The target was holo-[acyl-carrier-protein] synthase.

Target sequence: MLSLIKEIANEKEFAIGNDVVHLPQFELSYQELFKRKVYTDKEMAYCEQFEPALLRYASTWAAKEAVYKAVKQLNPDPLAFKKIEILREKIGGKPIVNLPSNYDNLSVSLSLSHDGDYVWAVALVKENL

Starting binder, an 87-residue minibinder: GQERIERTFAIAMRLLQKAYNTPDPDEAYAIIQQALRELYSVVYETDDEKADEVWFVAKYVIQKLPLTDDPRQLIREAIEEVEIILQ

This is the structural model for those sequences.
């Protein structure tokens, strides 16, 4: 019975992570060491296209946190935030999440929003069979 | 080296536990800031992924502590995460 139910459900595991970032608190804590350890050159180049850049840095951080929380439910291995790369190449398109190759068994869907001083990220991580 | 990194982890964990047992949120905040300072040189000088993760847990707590309705739970969850990282 349970085995048949799992086959019908595609035998995939899901994990959801979310994070809410408050811009004033984020601004107080983000600094050069934080930026160096968290963001890739591509992410910084994207964020620096905007004035102010702070919102895009905060949304990128919220995205990394959401993905981190979801991935850690399925794989407890160490995972540096810089290695959770968030790429936004087209206006209005979904963000793309790149992970190291040892996570190739995972598919990530990511949604970002902001309103006022708050940024939200929600990540859905699926294990591929 | 690695022995210094491990001692730093022990100090950071002790400080998180002290903050957990500190009822005054402002005092708990200061104790977690001390944990960040202890971790700083290891994080700055090395690329140890566990050190980076522990440092980010402490950073996360600092970012959320002024916002949370339950500071004790926030710090407890951080301790549990550090335990998983250091295992």
């Amino acid at each position: 019975m349970l085995s048949l139910i799992k086959e019908i459900a595609n035998e995939k595991e899901f994990a959801i992570g979310n994070d809410v970032v408050h811009l004033p608190q984020f601004e107080l804590s983000y600094q050069e060491l934080f930026k160096r350890k968290v963001y890739t050159d591509k992410e910084m180049a994207y964020c620096e296209q905007f004035e102010p850049a702070l919102l895009r840095y905060a949304s990128t951080w919220a995205a990394k946190e959401a993905v981190y929380k979801a991935v850690k439910q399925l794989n407890p291995d160490p995972l540096a935030f810089k290695k959770i790369e968030i790429l936004r190449e087209k206006i209005g398109g979904k963000p793309i999440v790149n992970l190291p190759s040892n996570y190739d068994n995972l598919s990530v869907s990511l949604s970002l929003s902001h309103d006022g001083d708050y940024v939200w990220a929600v990540a859905l991580v699926k294990e591929n069979l | 080296g690695q022995e210094r990194i491990e001692r730093t982890f022990a100090i950071a964990m002790r400080l998180l536990q002290k903050a957990y047992n500190t009822p005054d949120p402002d005092e708990a905040y200061a104790i977690i800031q001390q944990a960040l300072r202890e971790l700083y040189s290891v994080v700055y000088e090395t690329d140890d992924e566990k050190a980076d993760e522990v440092w980010f847990v402490a950073k996360y707590v600092i970012q959320k502590l002024p916002l949370t309705d339950d500071p004790r739970q926030l710090i407890r969850e951080a301790i549990e995460e550090v335990e998983i990282i250091l295992q």

All structures and changes in binding described here were predicted by computation, and none was measured.

With V57→R in helix 3 of the binder, the modelled complex seemed far more tightly bound than with the starting design. V57 had made no consistent contact with the target. The longer arginine formed a salt bridge with target E65 and lay against target Y68, while binder E81 lost its hydrogen bond to that tyrosine. Pairing a positive side chain with E65 probably outweighed the loss. This variant became the parent, the design on which further mutations were made.

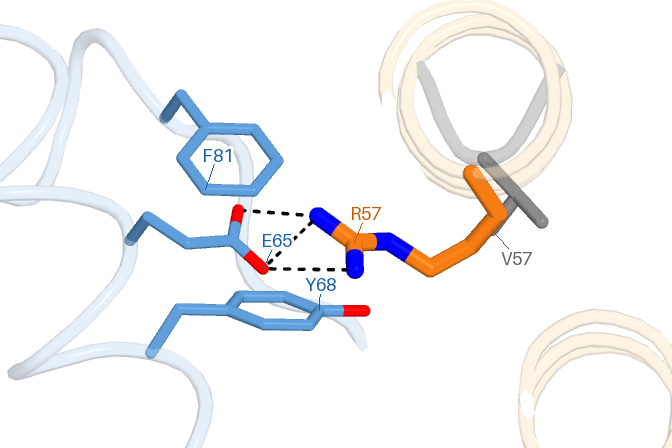
V57→R near target E65, Y68 and F81, with the old side chain in gray, the new one in orange and target residues in blue. Dashes in these pictures mark polar contacts in a single prediction; the text goes by what most predictions agree on, which may be fewer bonds.

As a result of Y44→W in helix 2 and E49→W in helix 3, much predicted affinity was lost. W44 kept the tyrosine's contacts with target L33 and R36. W49 rested on target P78, giving up target A80 and the salt bridge to target K83, and binder E53 lost its bridge to target K72. The two broken charge pairs were a plausible cause, although neither mutation was tested alone. The parent was kept.

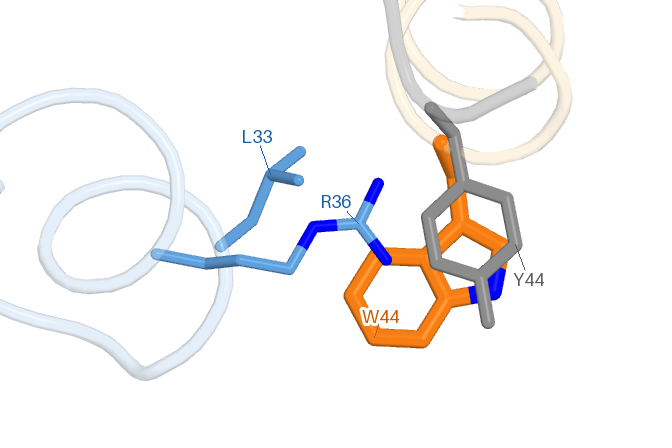
Y44→W beside target L33 and R36.

E53→R in helix 3, compared with the parent, was predicted to reduce affinity. The glutamate had formed a salt bridge with target K72 and hydrogen bonds to target Y68 and the L79 backbone. Arginine retained only a contact with target P78 and put its positive charge near K72, likely turning attraction into repulsion. Binder E49 also lost its bridge to target K83. The mutation was dropped.

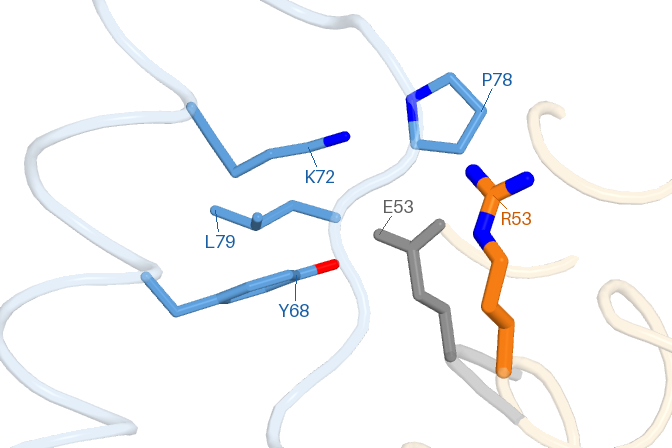
E53→R among target Y68, K72, P78 and L79.

With V43→M in helix 2 and D52→E in helix 3, the modelled complex seemed more loosely bound. Both longer side chains still touched target K37, and the backbone hydrogen bond from position 43 and the salt bridge from position 52 survived. Only a backbone hydrogen bond between binder Y44 and target R36 disappeared, so the contacts explained little of the decline. Neither mutation was retained.

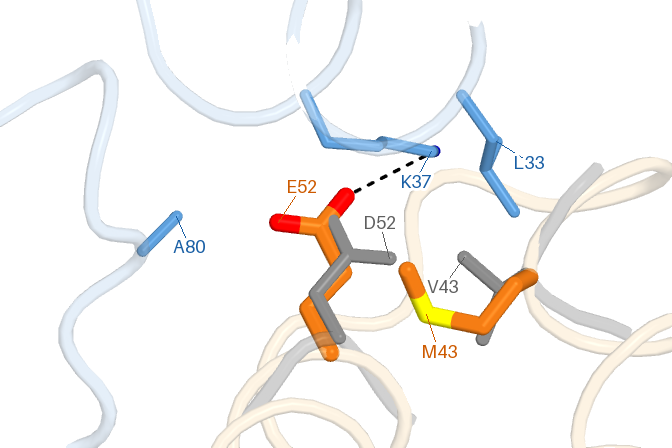
V43→M and D52→E with target L33, K37 and A80.

As a result of E49→Y, early in helix 3, predicted affinity was neither clearly gained nor lost. Tyrosine gave up the salt bridge to target K83 but stayed against target A80 and also reached P78. The added packing may have compensated for the charge pair, which suggested that this bridge was dispensable on its own. The parent kept E49.

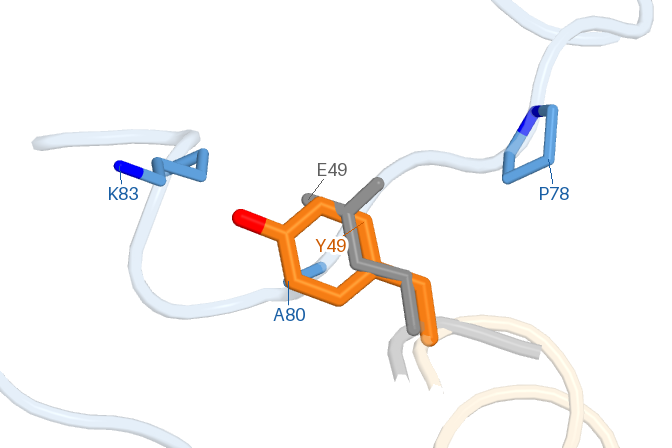
E49→Y near target P78, A80 and K83.

P66→V and L67→G, late in helix 3, were together predicted to reduce affinity sharply relative to the parent. P66 had rested against target Q25, and L67 against target H22 and Q25. The variant could not be placed reliably on the target, so its contacts were unknown. Removing the leucine side chain or altering the local backbone preferences might have been responsible. Both mutations were discarded.

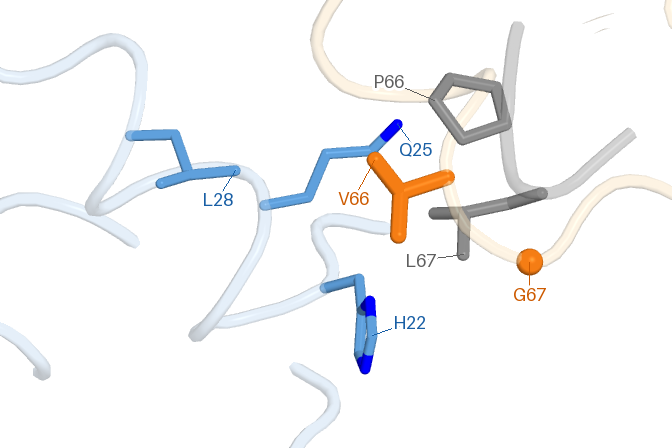
P66→V and L67→G with target H22, Q25 and L28.

With W55→L in helix 3, the computed complex seemed more loosely bound. Tryptophan had covered target L33 and F34, whereas leucine found no lasting contact and was probably too small to reach this hydrophobic patch. The backbone hydrogen bonds from binder Y44 and T46 to target R36 and K37 were lost as well. W55 stayed.

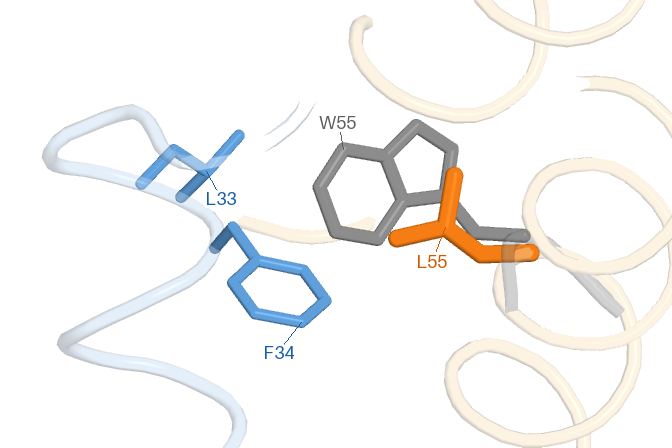
W55→L beside target L33 and F34.

As a result of F56→R in helix 3, predicted affinity fell steeply. Phenylalanine had sat among target F34, K37, V38, W61 and F81. Of these, arginine kept only F81, turning instead to form a salt bridge with target E65 and a hydrogen bond to target Y68. Binder Y44 and T46 again lost their backbone hydrogen bonds. The new polar contacts apparently could not repay the cost of vacating a largely nonpolar pocket, and the variant was set aside.

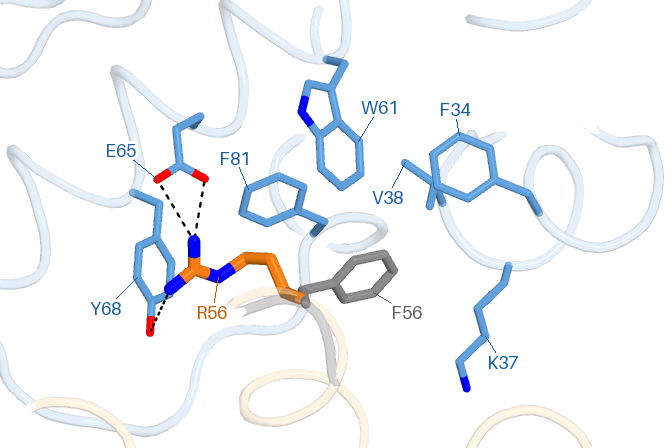
F56→R among target F34, K37, V38, W61, E65, Y68 and F81.

Y60→Q in helix 3 was predicted to roughly preserve the parent's affinity. Tyrosine had hydrogen-bonded to target D19 and K69 while leaning on E65 and K69. Glutamine kept a hydrogen bond to D19 and made one to E65, though binder K64 now lay near the like charge of target K69. A smaller polar side chain thus appeared adequate for this charged surface. The parent retained Y60.

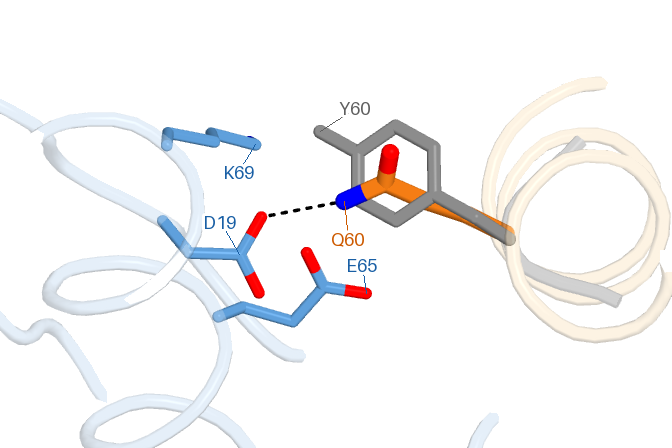
Y60→Q with target D19, E65 and K69.

With I62→F in helix 3, the modelled complex seemed more tightly bound. Isoleucine had only grazed target Q25. Phenylalanine lay across target L28 and S29 and made a backbone hydrogen bond with Q25, which also gained a hydrogen bond from binder Y29. The larger ring probably seated the binder better against this target helix, even though binder E49 and K50 lost contact with target A80 and P78. The variant, carrying R57 and F62, became the parent.

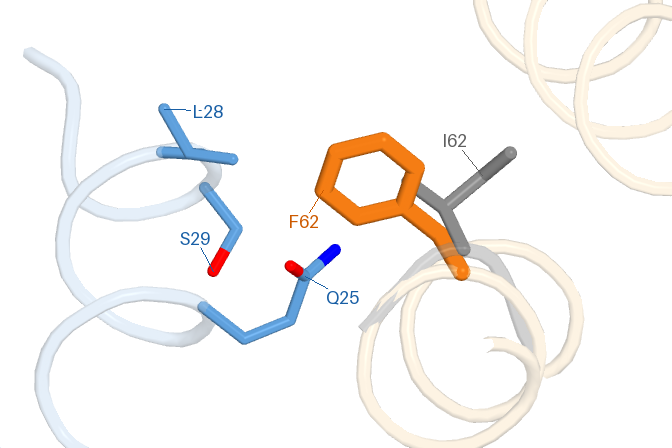
I62→F beside target Q25, L28 and S29.

As a result of F56→Y and L67→H, both in helix 3, little predicted affinity was gained or lost. Y56 stayed against target W61 and F81, lost its packing with F34, K37 and V38, and gained contact with A80 and hydrogen bonds to the K37 and F81 backbones. H67 touched target H22 as leucine had. Gains and losses may have balanced, though the two effects could not be separated. The parent was unchanged.

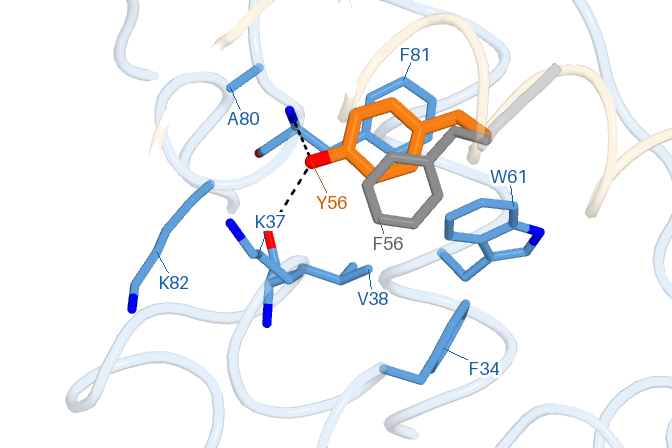
F56→Y among target F34, K37, V38, W61, A80 and F81.

K64→D in helix 3, compared with the parent, was predicted to reduce affinity greatly. Lysine had formed a salt bridge with target D19 and donated a hydrogen bond to the backbone of target V20. No dependable binding arrangement emerged for the variant. Aspartate would be expected to lose both interactions and to repel D19, but this remained an inference. K64 was kept.

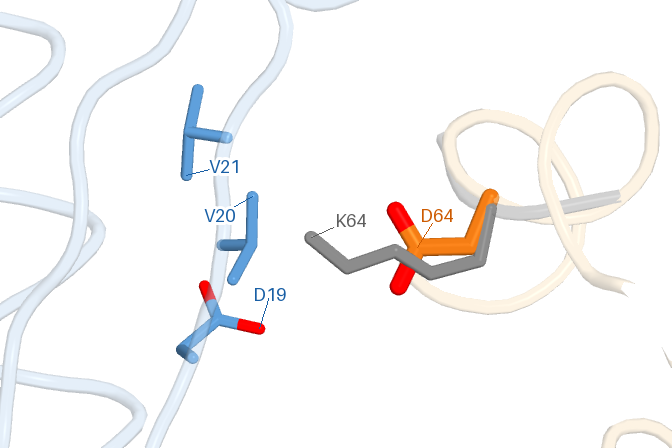
K64→D, laid onto the parent's pose, near target D19, V20 and V21.

With Y60→W and Q63→Y in helix 3, the modelled complex seemed far more loosely bound. W60 touched target E65 and K69 but lacked the tyrosine's hydrogen bond to K69. Y63 lay against target V21 and Q25, abandoning the glutamine's hydrogen bonds to target S29 and W61. Binder F62 also lost its hydrogen bond to target Q25 and its contact with L28. The added bulk may have disrupted a close polar fit, with neither mutation singled out. Both were dropped.

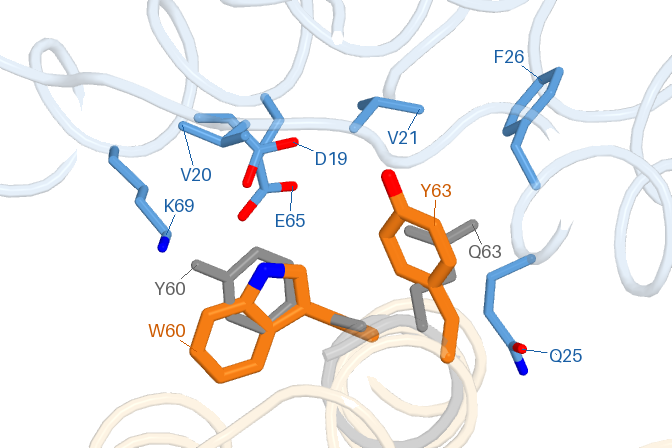
Y60→W and Q63→Y with target D19, V21, Q25, E65 and K69.

As a result of D52→Y in helix 3, a large amount of predicted affinity was lost. Aspartate had nestled against target K37 and formed a salt bridge with it. The variant's position on the target was too uncertain to assign contacts. A bulky, neutral ring presumably suited this site poorly in both size and charge, and the parent kept D52.

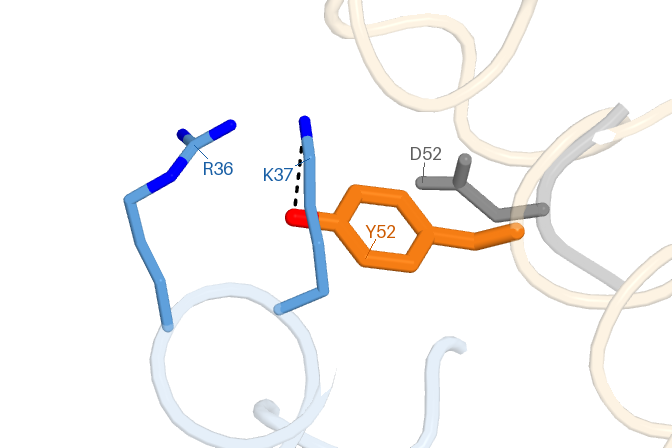
D52→Y beside target R36 and K37.

Y29→T in helix 2 was predicted to reduce affinity relative to the parent. Tyrosine had supplied the hydrogen bond to target Q25 that appeared alongside binder F62, while threonine made no persistent contact. Both side chains carry a hydroxyl, so the difference was probably one of reach. Y29 stayed.

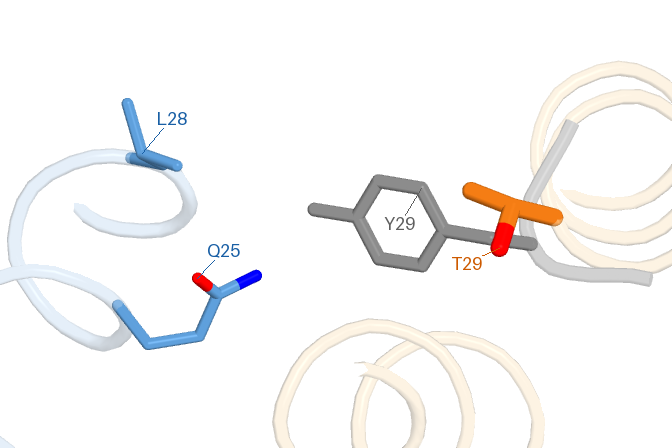
Y29→T near target Q25 and L28.

With R57→L in helix 3, the computed complex seemed much more loosely bound. Leucine still touched target Y68 but could not form the salt bridge with target E65, and neighbouring binder F56 lost contact with target F34 and W61. A few contacts gained elsewhere did not compensate. Both valine and leucine had now fared far worse than arginine here, which pointed to the charge pair as the important feature. R57 was retained.

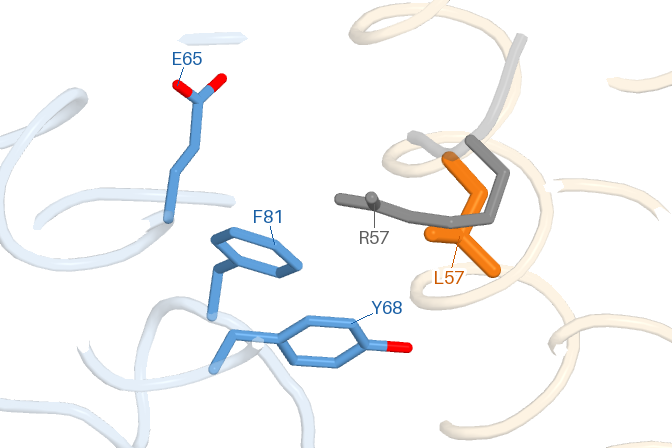
R57→L with target E65, Y68 and F81.

As a result of E53→M and F56→L in helix 3, predicted affinity was gained. Methionine gave up the glutamate's hydrogen bonds and its salt bridge to target K72, and lay along target loop residues P78, L79 and A80. Leucine kept the pocket contacts with target F34, V38, W61 and F81 but lost K37, which binder W55 now touched. Binder Y60 regained a hydrogen bond to target D19, while R57 moved off target Y68. Better nonpolar fit across the loop and pocket was a plausible reason, although neither mutation could be credited alone. This variant became the parent.

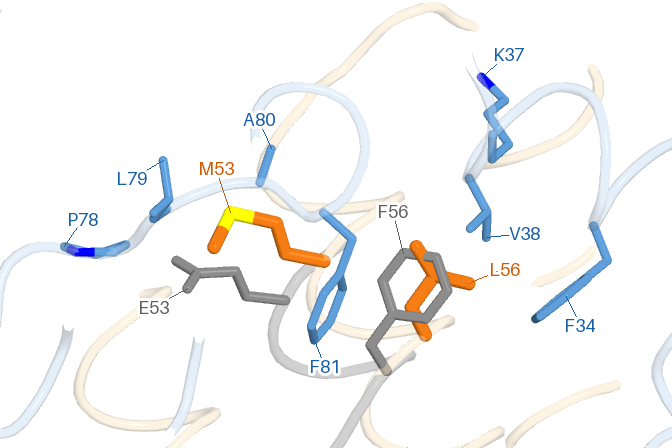
E53→M and F56→L among target F34, K37, V38, P78, L79, A80 and F81.

Q63→R in helix 3, compared with the parent, was predicted to reduce affinity. Glutamine had hydrogen-bonded to both target S29 and W61. Arginine still bonded to S29 but left W61 for target F26 and F34. Binder F62 lost its contacts with target Q25 and L28, and binder D47 lost its salt bridge to target K37, suggesting that the longer side chain had shifted the surrounding interface. The mutation was discarded.

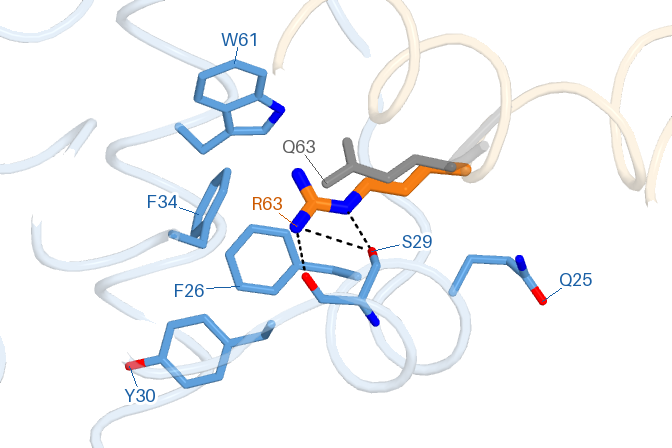
Q63→R near target Q25, F26, S29, F34 and W61.

The best design overall carried E53→M, F56→L, V57→R and I62→F. It was predicted to bind far more tightly than the starting design, and its interface was modelled with confidence.

Final sequence: GQERIERTFAIAMRLLQKAYNTPDPDEAYAIIQQALRELYSVVYETDDEKADMVWLRAKYVFQKLPLTDDPRQLIREAIEEVEIILQ

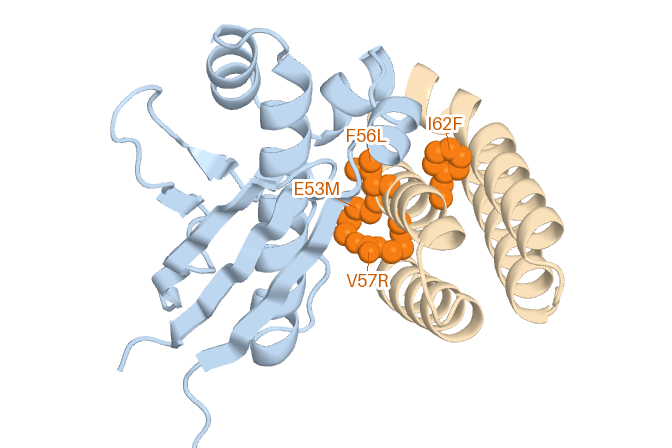
The whole final complex, with the target in pale blue, the binder in pale orange and the side chains that differ from the start as orange spheres.

Taken together, the predictions favored a binder whose helix 3 carried most of the interface, with nonpolar contacts flanked by matched charges. The preferred charges were arginine at binder position 57 for target E65, lysine at 64 for target D19, and aspartate at 52 for target K37. The preferred nonpolar residues were tryptophan at 55 over target L33 and F34, phenylalanine at 62 against target L28, and, as a pair, methionine at 53 along the target's P78–A80 loop with leucine at 56 in the pocket of target F34, V38, W61 and F81. Hydrogen bonds were best supplied by glutamine at 63, to target S29 and W61, and tyrosine at 29, to target Q25. Binder position 49 tolerated glutamate or tyrosine, and position 60 tyrosine or glutamine.

The predictions disfavored like charges facing target K72 or D19, arginine at binder position 56 or 63, uncharged replacements at 52 or 57, and shorter side chains at 29 or 55. They also went strongly against three combinations whose parts were not tested separately: tryptophans at 44 and 49, larger aromatics at 60 and 63, and valine and glycine in place of binder P66 and L67.